The target is magnesium-dependent phosphatase 1 from Mesangiospermae, the flowering plants; the sequence shown may be one domain of it. The binder is a nanobody, which reaches its target mainly through three loops, CDR1, CDR2 and CDR3. No binding was measured for anything described here: every structure and every effect is a computed prediction.

Target sequence: MGDERVKAEALQILGLFQVLPRLVVFDLDYTLWPFYCECRSKRDSPSLFKHARGIMYALKEKGIDMAIASRSPTPDIARVFLDKLELQSMFVAQVTRNSVHLG

Starting design: QVQLVESGGGLVQPGGSLRLSCVASGFTFDGYLDNWFRQAPGKEREFVAGVDSEDDDTYYADSVKGRFTVSRDDAKNTVYLQMNSLKPEDTGVYYCKRFVLNSFKTLWGQGTQVTVSS

A model of the two together, with the target as the first chain:
């Protein structure tokens, strides 16, 4: 699957740094997935961009924390989608419009 | 340090064409998504087009499908937006957006103005 190839490429890039960050912050809409959450239903089956999961696996393998900072007006839909994609445990915090969630 | 610089904007008549460029300087992770957004006066930024560099899949807003084409030139670290059949509704500041692993954050360019007016 493309996830393992992307993970390997990301690990090679991370290996170029003498010092890695402790935290990487992601946006959601059109960064991890190709849509706006507010244009979706909680009943939808979401998918990520093909590069996203492999990159997150590489960061996790290197012990780098990940957090979400999203300007989405529908953070409830975003959280449902993260659950469906089995990504909730990947993030230590989720900062959205008018809220902060720690994982 | 990584910077994104858009260029290629201008004034064009309806039905005309423009080609925008987004050049990334510095270290970049070329496996990432390159997106174009636009913002009309008084409106929020909206997605226009994007390309996933892993498999060159492209994504388009419904309003631009069939008229705009996004592409990449990895050798120049540049993403292009070819805009054909331009309409007044396409007027706005066009921004490129990229997540760059070696900067560990999402980057935005400064924007380039596109004006479609008769």
């Amino acid at each position: 699957m493309g996830d393992e190839r992307v993970k390997a490429e990301a690990l090679q890039i991370l290996g170029l740094f003498q010092v890695l960050p402790r935290l990487v912050v992601f946006d959601l809409d059109y960064t991890l997935w190709p849509f706006y959450c507010e244009c979706r239903s909680k009943r939808d089956s979401p998918s990520l961009f093909k590069h996203a999961r492999g990159i997150m696996y590489a960061l996790k393998e290197k012990g780098i924390d990940m957090a979400i900072a999203s300007r989405s007006p529908t953070p409830d839909i975003a959280r449902v989608f993260l659950d469906k994609l089995e990504l909730q445990s990947m993030f230590v915090a989720q900062v959205t419009r008018n809220s902060v969630h720690l994982g | 340090q990584v910077q994104l610089v858009e260029s290629g904007g201008g004034l064009v008549q309806p039905g005309g064409s423009l080609r925008l460029s987004c050049v990334a300087s510095g270290f970049t992770f070329d496996g990432y998504l390159d997106n174009w957004f636009r913002q009309a006066p008084g409106k929020e930024r909206e997605f226009v087009a994007g390309v996933d560099s892993e498999d060159d899949d492209t994504y388009y807003a419904d309003s631009v499908k069939g008229r705009f084409t996004v592409s990449r030139d990895d050798a120049k670290n540049t993403v292009y937006l070819q805009m054909n059949s331009l309409k007044p509704e396409d007027t706005g500041v066009y921004y490129c957006k990229r997540f760059v692993l070696n900067s560990f954050k999402t980057l935005w360019g400064q924007g380039t103005q596109v004006t479609v007016s008769s």

Residues are numbered sequentially along each chain.

In the modelled complex, the starting design sat across target helices, a largely nonpolar strand (L23 to F26) and the loops beside them. CDR3 supplied much of the greasy contact. The binder's F99 packed against the target's V24 and F26, L101 against A10, I13 and L14, and F104 against L14, F17, P21 and V24. In CDR1, F29 met I13, Y32 met H51 and I55, and L33 met F49 and H51. CDR2 was more polar: D55 and D57 formed salt bridges with the target's K50, D52 hydrogen-bonded to H51 and to the backbone of K50, and Y59 lay against P34 and F49. E54 touched V6 and H51 but sat near E9, which carries the same negative charge.

This design was the first parent. Each trial mutated the current parent, and its mutations were kept only if predicted binding improved.

### Trial 1: G31R/Y59H

G31R in CDR1 and Y59H in CDR2 were tried together, and predicted binding was reduced. G31 had made no lasting contact with the target, while Y59 had packed against the target's P34 and F49. The model could not place the variant reliably, so its new contacts are unknown. Arginine's added bulk and charge may have been unwelcome at position 31, but the pair cannot be separated. The parent stayed as it was.

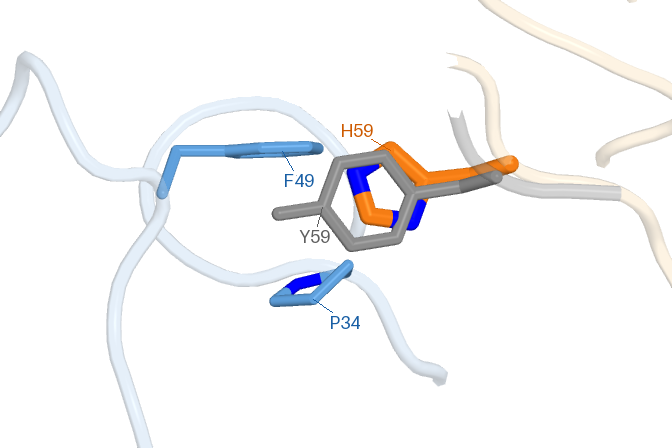
Close-up of Y59H, with the old side chain in gray, the new one in orange and the target's P34 and F49 in blue. Here and below, any dashes link polar atoms that lie close in one sampled model; some don't hold up in repeat predictions, and the text doesn't count them.

### Trial 2: G31Q/Y59M/T106L

This trial combined G31Q in CDR1, Y59M in CDR2 and T106L in CDR3. The variant was predicted to bind worse than the parent, which was retained. Y59 again gave up its aromatic ring beside the target's P34 and F49, and T106 had only grazed T31. No dependable placement emerged for the new side chains. One possible reason is that flexible methionine replaced the ring poorly, though any of the three mutations could be responsible.

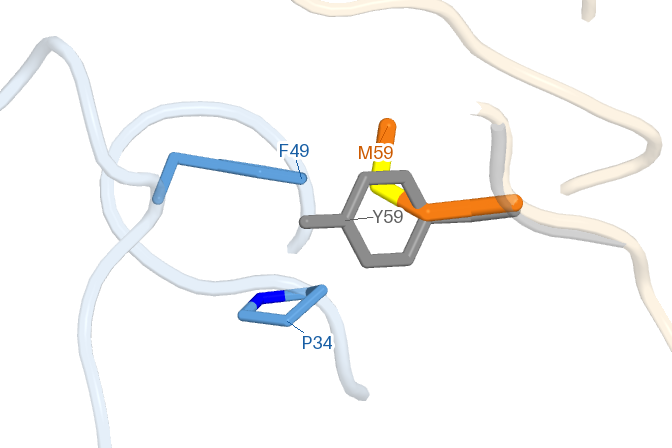
Close-up of Y59M laid onto the earlier design's pose, with the target's P34 and F49.

### Trial 3: F104W

F104W, in CDR3, was tested alone, and its predicted effect was negative. In the parent, F104 filled a greasy patch formed by the target's L14, F17, P21 and V24. Tryptophan is also aromatic and largely nonpolar, but it is bigger, and the patch may not have had room for it. The modelled position of W104 was too uncertain to confirm this. F104 remained in the parent.

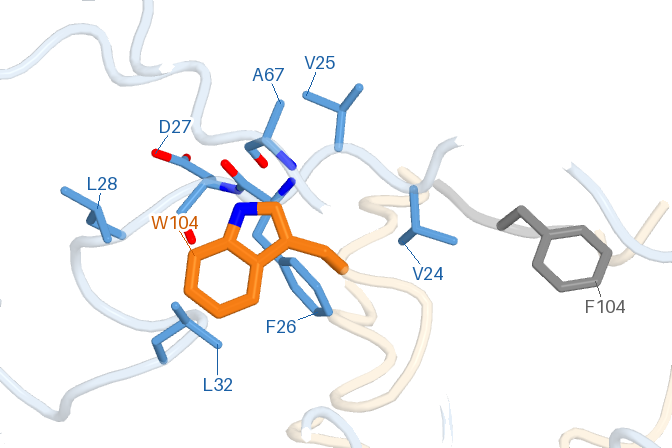
Close-up of F104W laid onto the earlier design's pose, with target residues including V24, F26, L28 and L32.

### Trial 4: F99Y/N102D

Two CDR3 residues changed here, F99Y and N102D, and predicted binding fell. F99 had packed against the target's V24 and F26, and N102 against its F17. Tyrosine adds a polar hydroxyl and aspartate a negative charge, both next to nonpolar target residues, which may have carried a cost. The trial does not show which mutation mattered more, and the variant's pose was unreliable. Neither was carried forward.

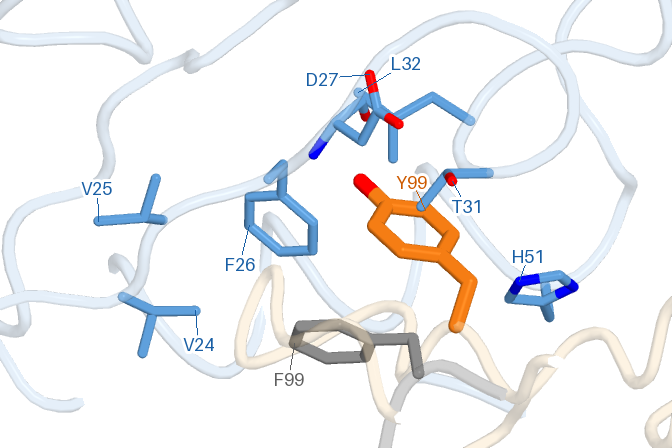
Close-up of F99Y laid onto the earlier design's pose, with target residues including V24, F26, T31 and H51.

### Trial 5: T106E

T106E, a single mutation in CDR3, was predicted to bind worse. T106 had made only a glancing contact with the target's T31, so little direct packing was at stake. Glutamate is longer and negatively charged, and that extra size may have been hard to fit at the edge of the interface. The model gave no trustworthy position for it, so the reason remains tentative. The parent kept T106.

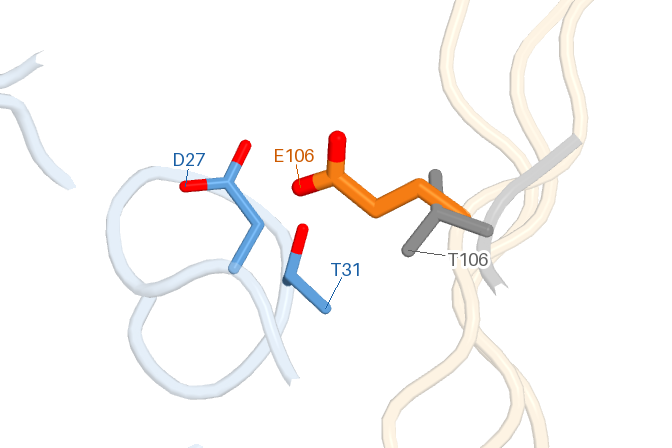
Close-up of T106E laid onto the earlier design's pose, with the target's D27 and T31.

### Trial 6: F27G/F29W/G31R

Three CDR1 mutations, F27G, F29W and G31R, were made at once, with a negative predicted effect. Of the original residues, only F29 had a steady target contact, against I13. F27 and G31 had none, although F27 could still have mattered to the loop itself. Tryptophan's larger ring system may have crowded the space F29 had occupied, but the trial cannot isolate it, and the new pose was not dependable. All three original residues stayed.

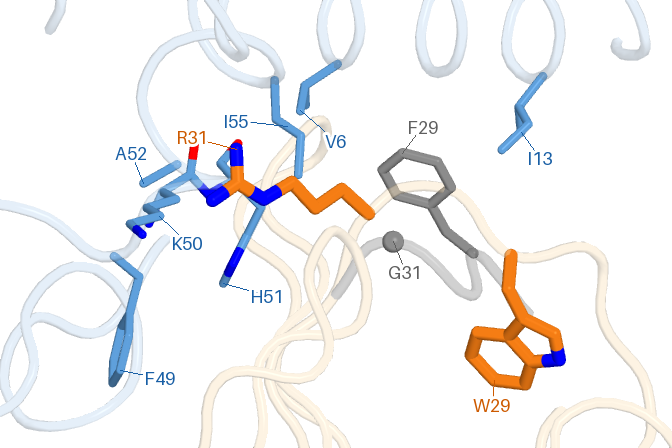
Close-up of F29W and G31R laid onto the earlier design's pose, with target residues including I13, F49, K50 and I55.

### Trial 7: Y32L/D57T

Y32L in CDR1 and D57T in CDR2 left predicted binding essentially unchanged. Y32 had packed against the target's H51 and I55; L32 kept only I55. D57 had formed a salt bridge with K50, whereas the uncharged T57 merely brushed that lysine. L101 also lost its contact with A10. From these losses alone, a drop in predicted binding might have been expected, so the contacts do not explain the level result. With no gain, the mutations were not adopted.

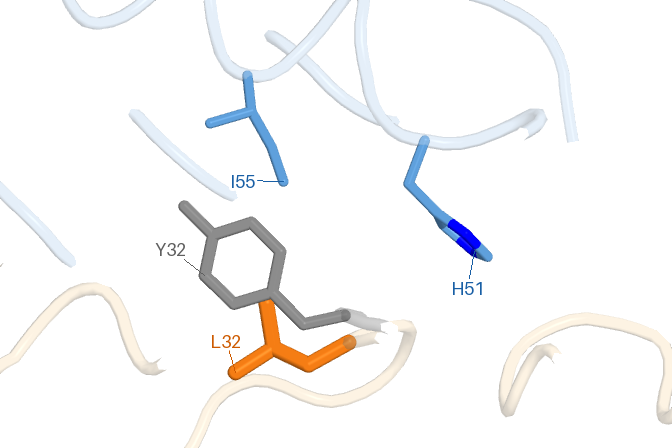
Close-up of Y32L, with the target's H51 and I55.

### Trial 8: F27M/F99L

F27M in CDR1 was paired with F99L in CDR3, and the variant was predicted to bind worse than the parent. F27 had no steady target contact, but F99 had lain against the target's V24 and F26. Leucine is nonpolar yet lacks an aromatic ring, and it may have covered this strand less fully. That is only an inference, since F27M came with it and the variant's placement was unclear. Both phenylalanines were kept.

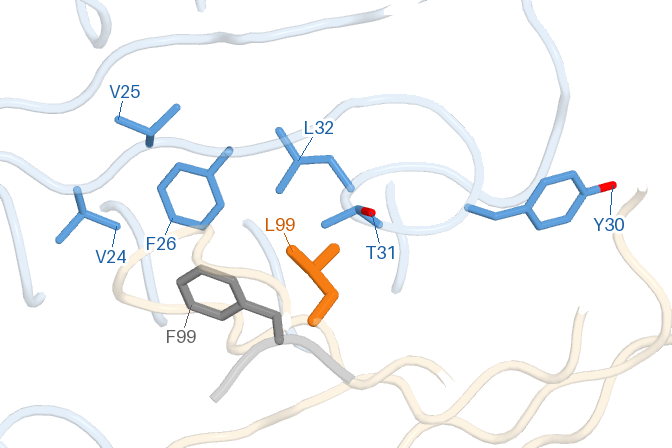
Close-up of F99L laid onto the earlier design's pose, with target residues including V24, F26, Y30 and T31.

### Trial 9: F29Y/E54W/T106R

One mutation was made in each loop: F29Y in CDR1, E54W in CDR2 and T106R in CDR3. Predicted binding was reduced. E54W removed a negative charge from the neighborhood of the target's E9, but it also replaced a side chain that touched V6 and H51 with a much bulkier one. F29 had packed against I13, and T106 had skimmed T31. The added size at all three sites may have been hard to accommodate; no settled pose was available to test that. The parent was unchanged.

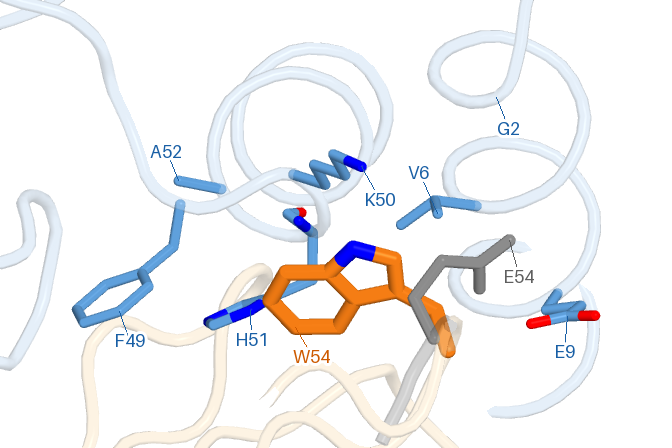
Close-up of E54W laid onto the earlier design's pose, with target residues including V6, E9, K50 and H51.

### Trial 10: L33S/N102W

L33S in CDR1 and N102W in CDR3 had a negative predicted effect together. L33 had offered a greasy side chain to the target's F49 and H51, and N102 had packed against F17. Serine is smaller and polar, so it probably gave up useful nonpolar contact, while the part played by W102 is unknown. The modelled arrangement was again too unsure to read new contacts from. L33 and N102 stayed in the parent.

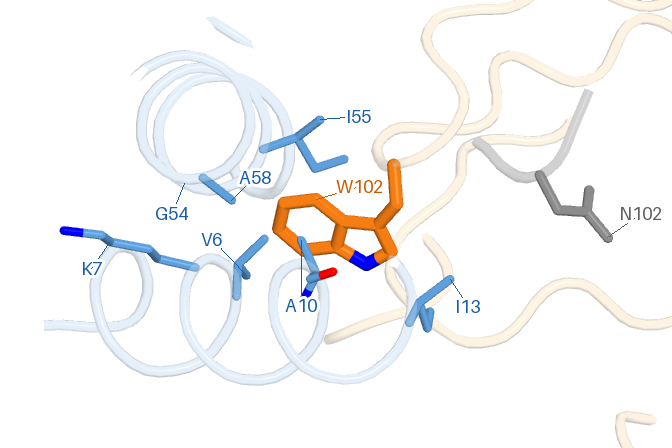
Close-up of N102W laid onto the earlier design's pose, with target residues including V6, A10, I13 and I55.

### Trial 11: F99W/F104M

F99W and F104M, both in CDR3, improved predicted binding and became part of the parent. W99 packed against the target's F26 and I55, where F99 had touched V24 and F26. M104 kept P21 and V24 but lost L14 and F17. Elsewhere, D52 gained contacts with K50 and the backbone of H51, E54 was no longer close to E9, and D55 lost its packing on K50. Tryptophan's broad aromatic surface may have helped, but F104M was changed at the same time.

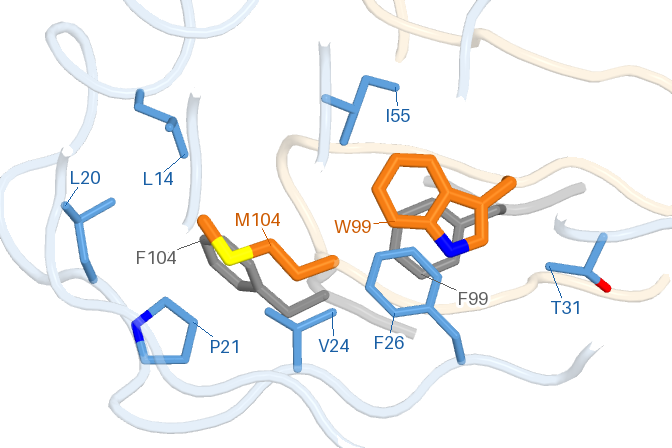
Close-up of F99W and F104M, with target residues including P21, V24, F26 and I55.

### Trial 12: D52W/M104F

D52W in CDR2 was combined with M104F, which restored the original CDR3 residue. The variant was predicted to bind far worse than the new parent. D52 had been busy, hydrogen-bonding to the target's H51 and to the backbones of K50 and H51 while packing against F49, K50 and H51. Tryptophan is far larger than aspartate and may not have fitted in this arrangement. The model could not place either new residue with assurance, and the parent kept D52 and M104.

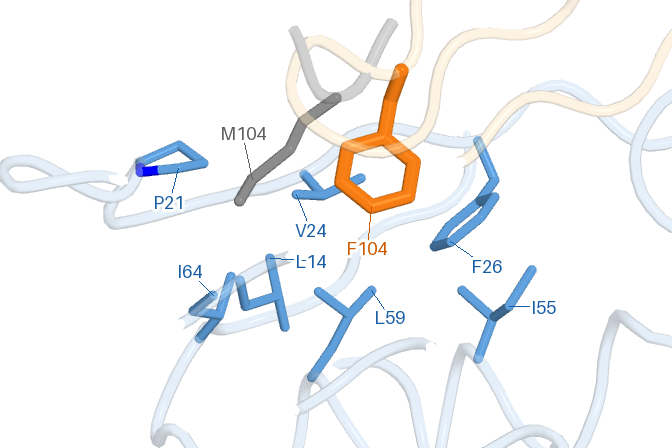
Close-up of M104F, with target residues including L14, P21, V24 and F26.

### Trial 13: Y59H/M104F

M104F returned, this time with Y59H in CDR2, and predicted binding improved. H59 held the same target contacts as Y59, against P34 and F49. F104 regained L14 and F17 while keeping P21 and V24. The aromatic ring's fuller nonpolar contact is a plausible source of the gain, though Y59H could have contributed. Both mutations were carried forward, so the parent now had H59, W99 and F104.

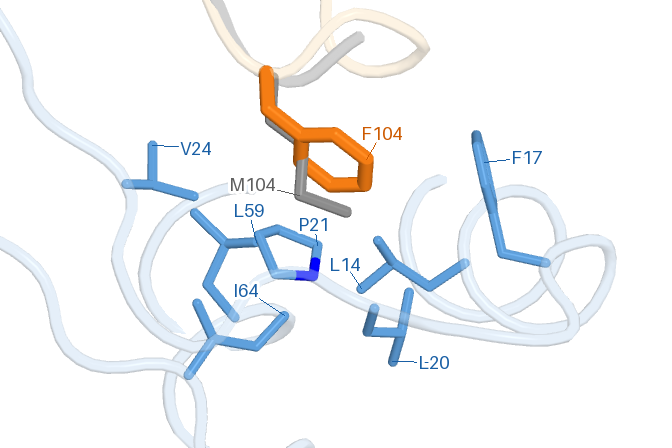
Close-up of M104F, with target residues including L14, F17, P21 and V24.

### Trial 14: D52L/H59L

Two CDR2 residues became leucine, D52L and H59L, and predicted binding was strongly reduced. D52 had hydrogen-bonded to the target's H51 and to the backbone of K50, and H59 had packed against P34 and F49. Leucine's side chain cannot form hydrogen bonds, so losing those of D52 is a likely cost. How much H59L added is unknown, as the pose was not reliable. The parent kept D52 and H59.

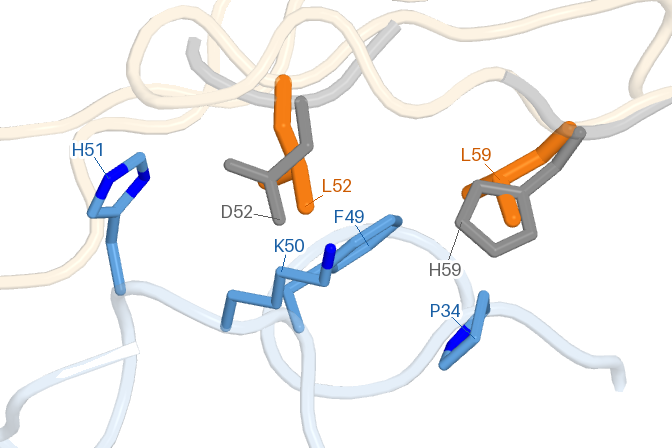
Close-up of D52L and H59L laid onto the earlier design's pose, with the target's P34, F49, K50 and H51.

### Trial 15: W99V

W99V, a lone change in CDR3, had a large negative predicted effect. W99 had been packing against four target residues: V24, F26, T31 and I55. Valine is nonpolar but small and without a ring, so it probably could not cover the same surface. No firm placement was found for V99. Because nothing else changed, the predicted loss belongs to this mutation, and W99 stayed.

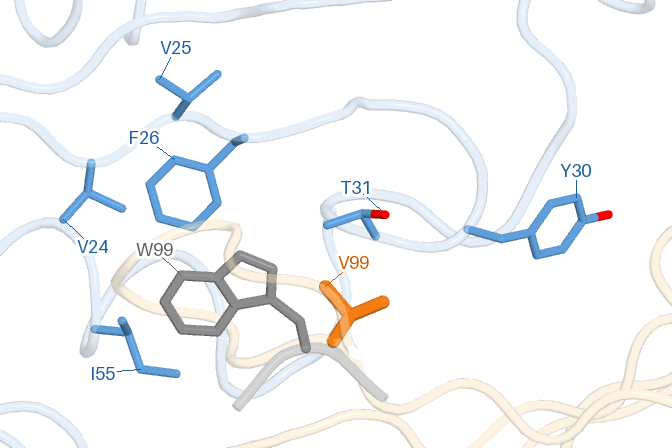
Close-up of W99V laid onto the earlier design's pose, with target residues including V24, F26, T31 and I55.

### Trial 16: S103G

S103G, also a single CDR3 mutation, was predicted to bind better and entered the parent. Neither S103 nor G103 made a steady contact with the target. The one recorded gain was next door, where F104 now also packed against the target's L59. Removing a small polar side chain may have let its neighbor settle differently, but the contacts explain the improvement only in part.

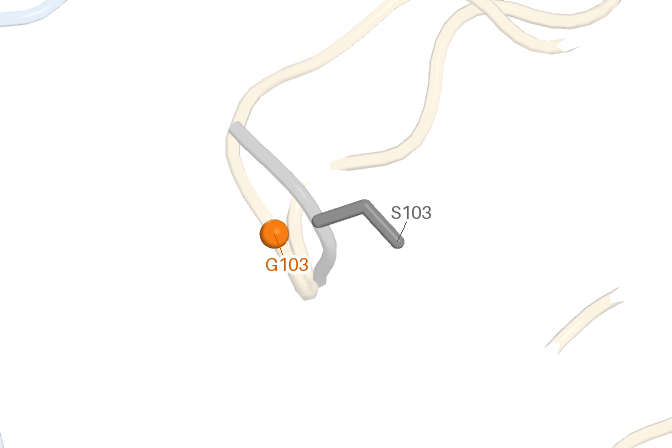
Close-up of S103G, with no target residue close enough to be drawn.

### Trial 17: Y32I/D52W/E54L

Y32I in CDR1 joined D52W and E54L in CDR2, and the trio improved predicted binding. The binder also shifted on the target. Y32 had hydrogen-bonded to E9 and packed against H51 and I55; I32 only grazed I13 and I55. E54 gave up a salt bridge with R5, and L54 packed against I55. W52 lost the backbone hydrogen bonds of D52 but kept one to H51 while packing against F49 and H51.

F29 and D30 gained F17, and D55 gained M1, whereas L33 lost F49 and H51, and K97 lost its hydrogen bond to the backbone of Y30. More nonpolar surface in CDR2 may have outweighed the lost polar contacts. The three mutations were adopted together, so none can be credited alone.

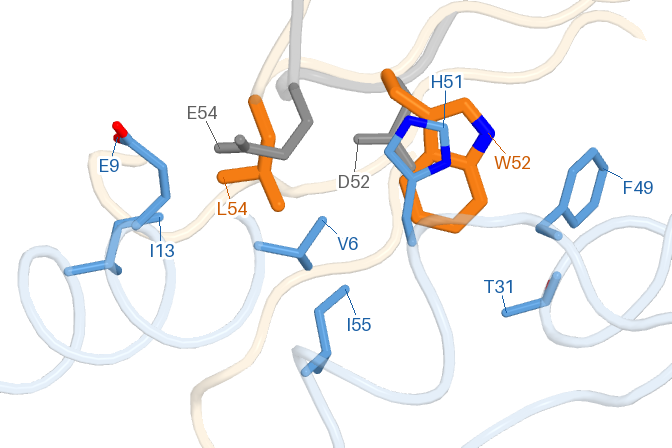
Close-up of D52W and E54L, with the old binder laid onto the new pose and target residues including I13, F49, H51 and I55.

### Trial 18: H59Y/G103P

H59Y in CDR2 and G103P in CDR3 were predicted to bind worse than the parent. Y59 added P34 to the contact with F49 that H59 already made, and P103 packed against F17. However, G103's backbone hydrogen bond with the backbone of the target's V25 was lost. Proline's backbone has less capacity for hydrogen bonding, which may account for part of the drop. I32, L101 and F104 gained contacts with I55, I13 and V24, while F29 lost L16 and F17, and D30 lost F17. The parent kept H59 and G103.

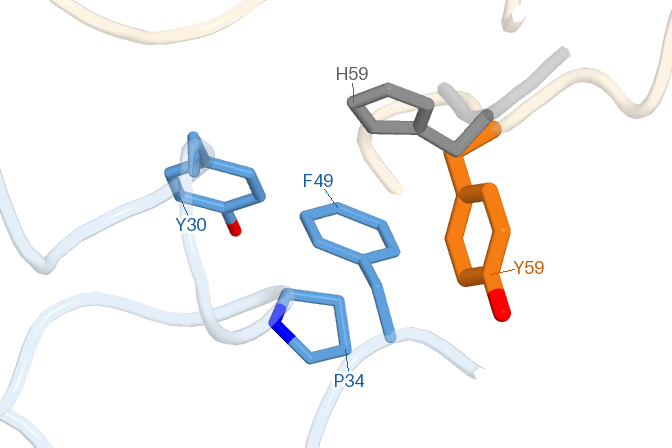
Close-up of H59Y, with the target's Y30, P34 and F49.

### The final design and its lessons

The best design was the parent from trial 17. It differed from the start by Y32I, D52W, E54L, Y59H, F99W and S103G, and its predicted binding was far better.

Final design: QVQLVESGGGLVQPGGSLRLSCVASGFTFDGILDNWFRQAPGKEREFVAGVWSLDDDTHYADSVKGRFTVSRDDAKNTVYLQMNSLKPEDTGVYYCKRWVLNGFKTLWGQGTQVTVSS

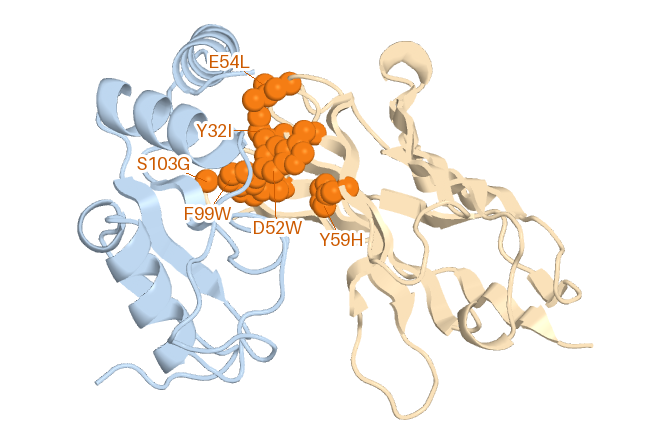
The whole final complex, with the target in pale blue, the binder in pale orange and the side chains that differ from the start as orange spheres.

The predictions favor a large aromatic anchor at binder position 99, facing the target's F26, T31 and I55. Tryptophan did best there, and its replacement by valine alone was strongly unfavorable. The leucine and tyrosine variants also fared worse, though each had a companion mutation. At position 104, phenylalanine suits the greasy surface around the target's strand. Tryptophan alone was worse, and methionine appeared in an improved design only alongside W99.

Position 103 favors glycine: S103G helped by itself, and the pair containing proline did not. In CDR2, W52 and L54 offer nonpolar contact to F49, H51 and I55, but their predicted benefit was seen only together with I32. D52W had failed in an earlier setting, so it should not be treated as a portable improvement. H59 is a reasonable choice beside F49, although every test at that position included another mutation.

Charge has its place around the target's K50, where D55 and D57 form salt bridges in the final model. Replacing D57 was tolerated in one pair, so its salt bridge may not be essential. K97 similarly pairs with the target's D27, but that position was never varied.

The predictions also favor leaving F29, L33 and N102 alone, with the caution that their replacements were always tested in company. The same holds for G31, where larger side chains appeared only in variants predicted to bind worse. At position 106, small threonine is the safer choice: glutamate alone was worse, as were the combinations containing leucine or arginine. Overall, the predictions suggest that this target wants broad aromatic and nonpolar contact at the center, a few well-placed charges near K50 and D27, and little added bulk where the binder only skims the surface.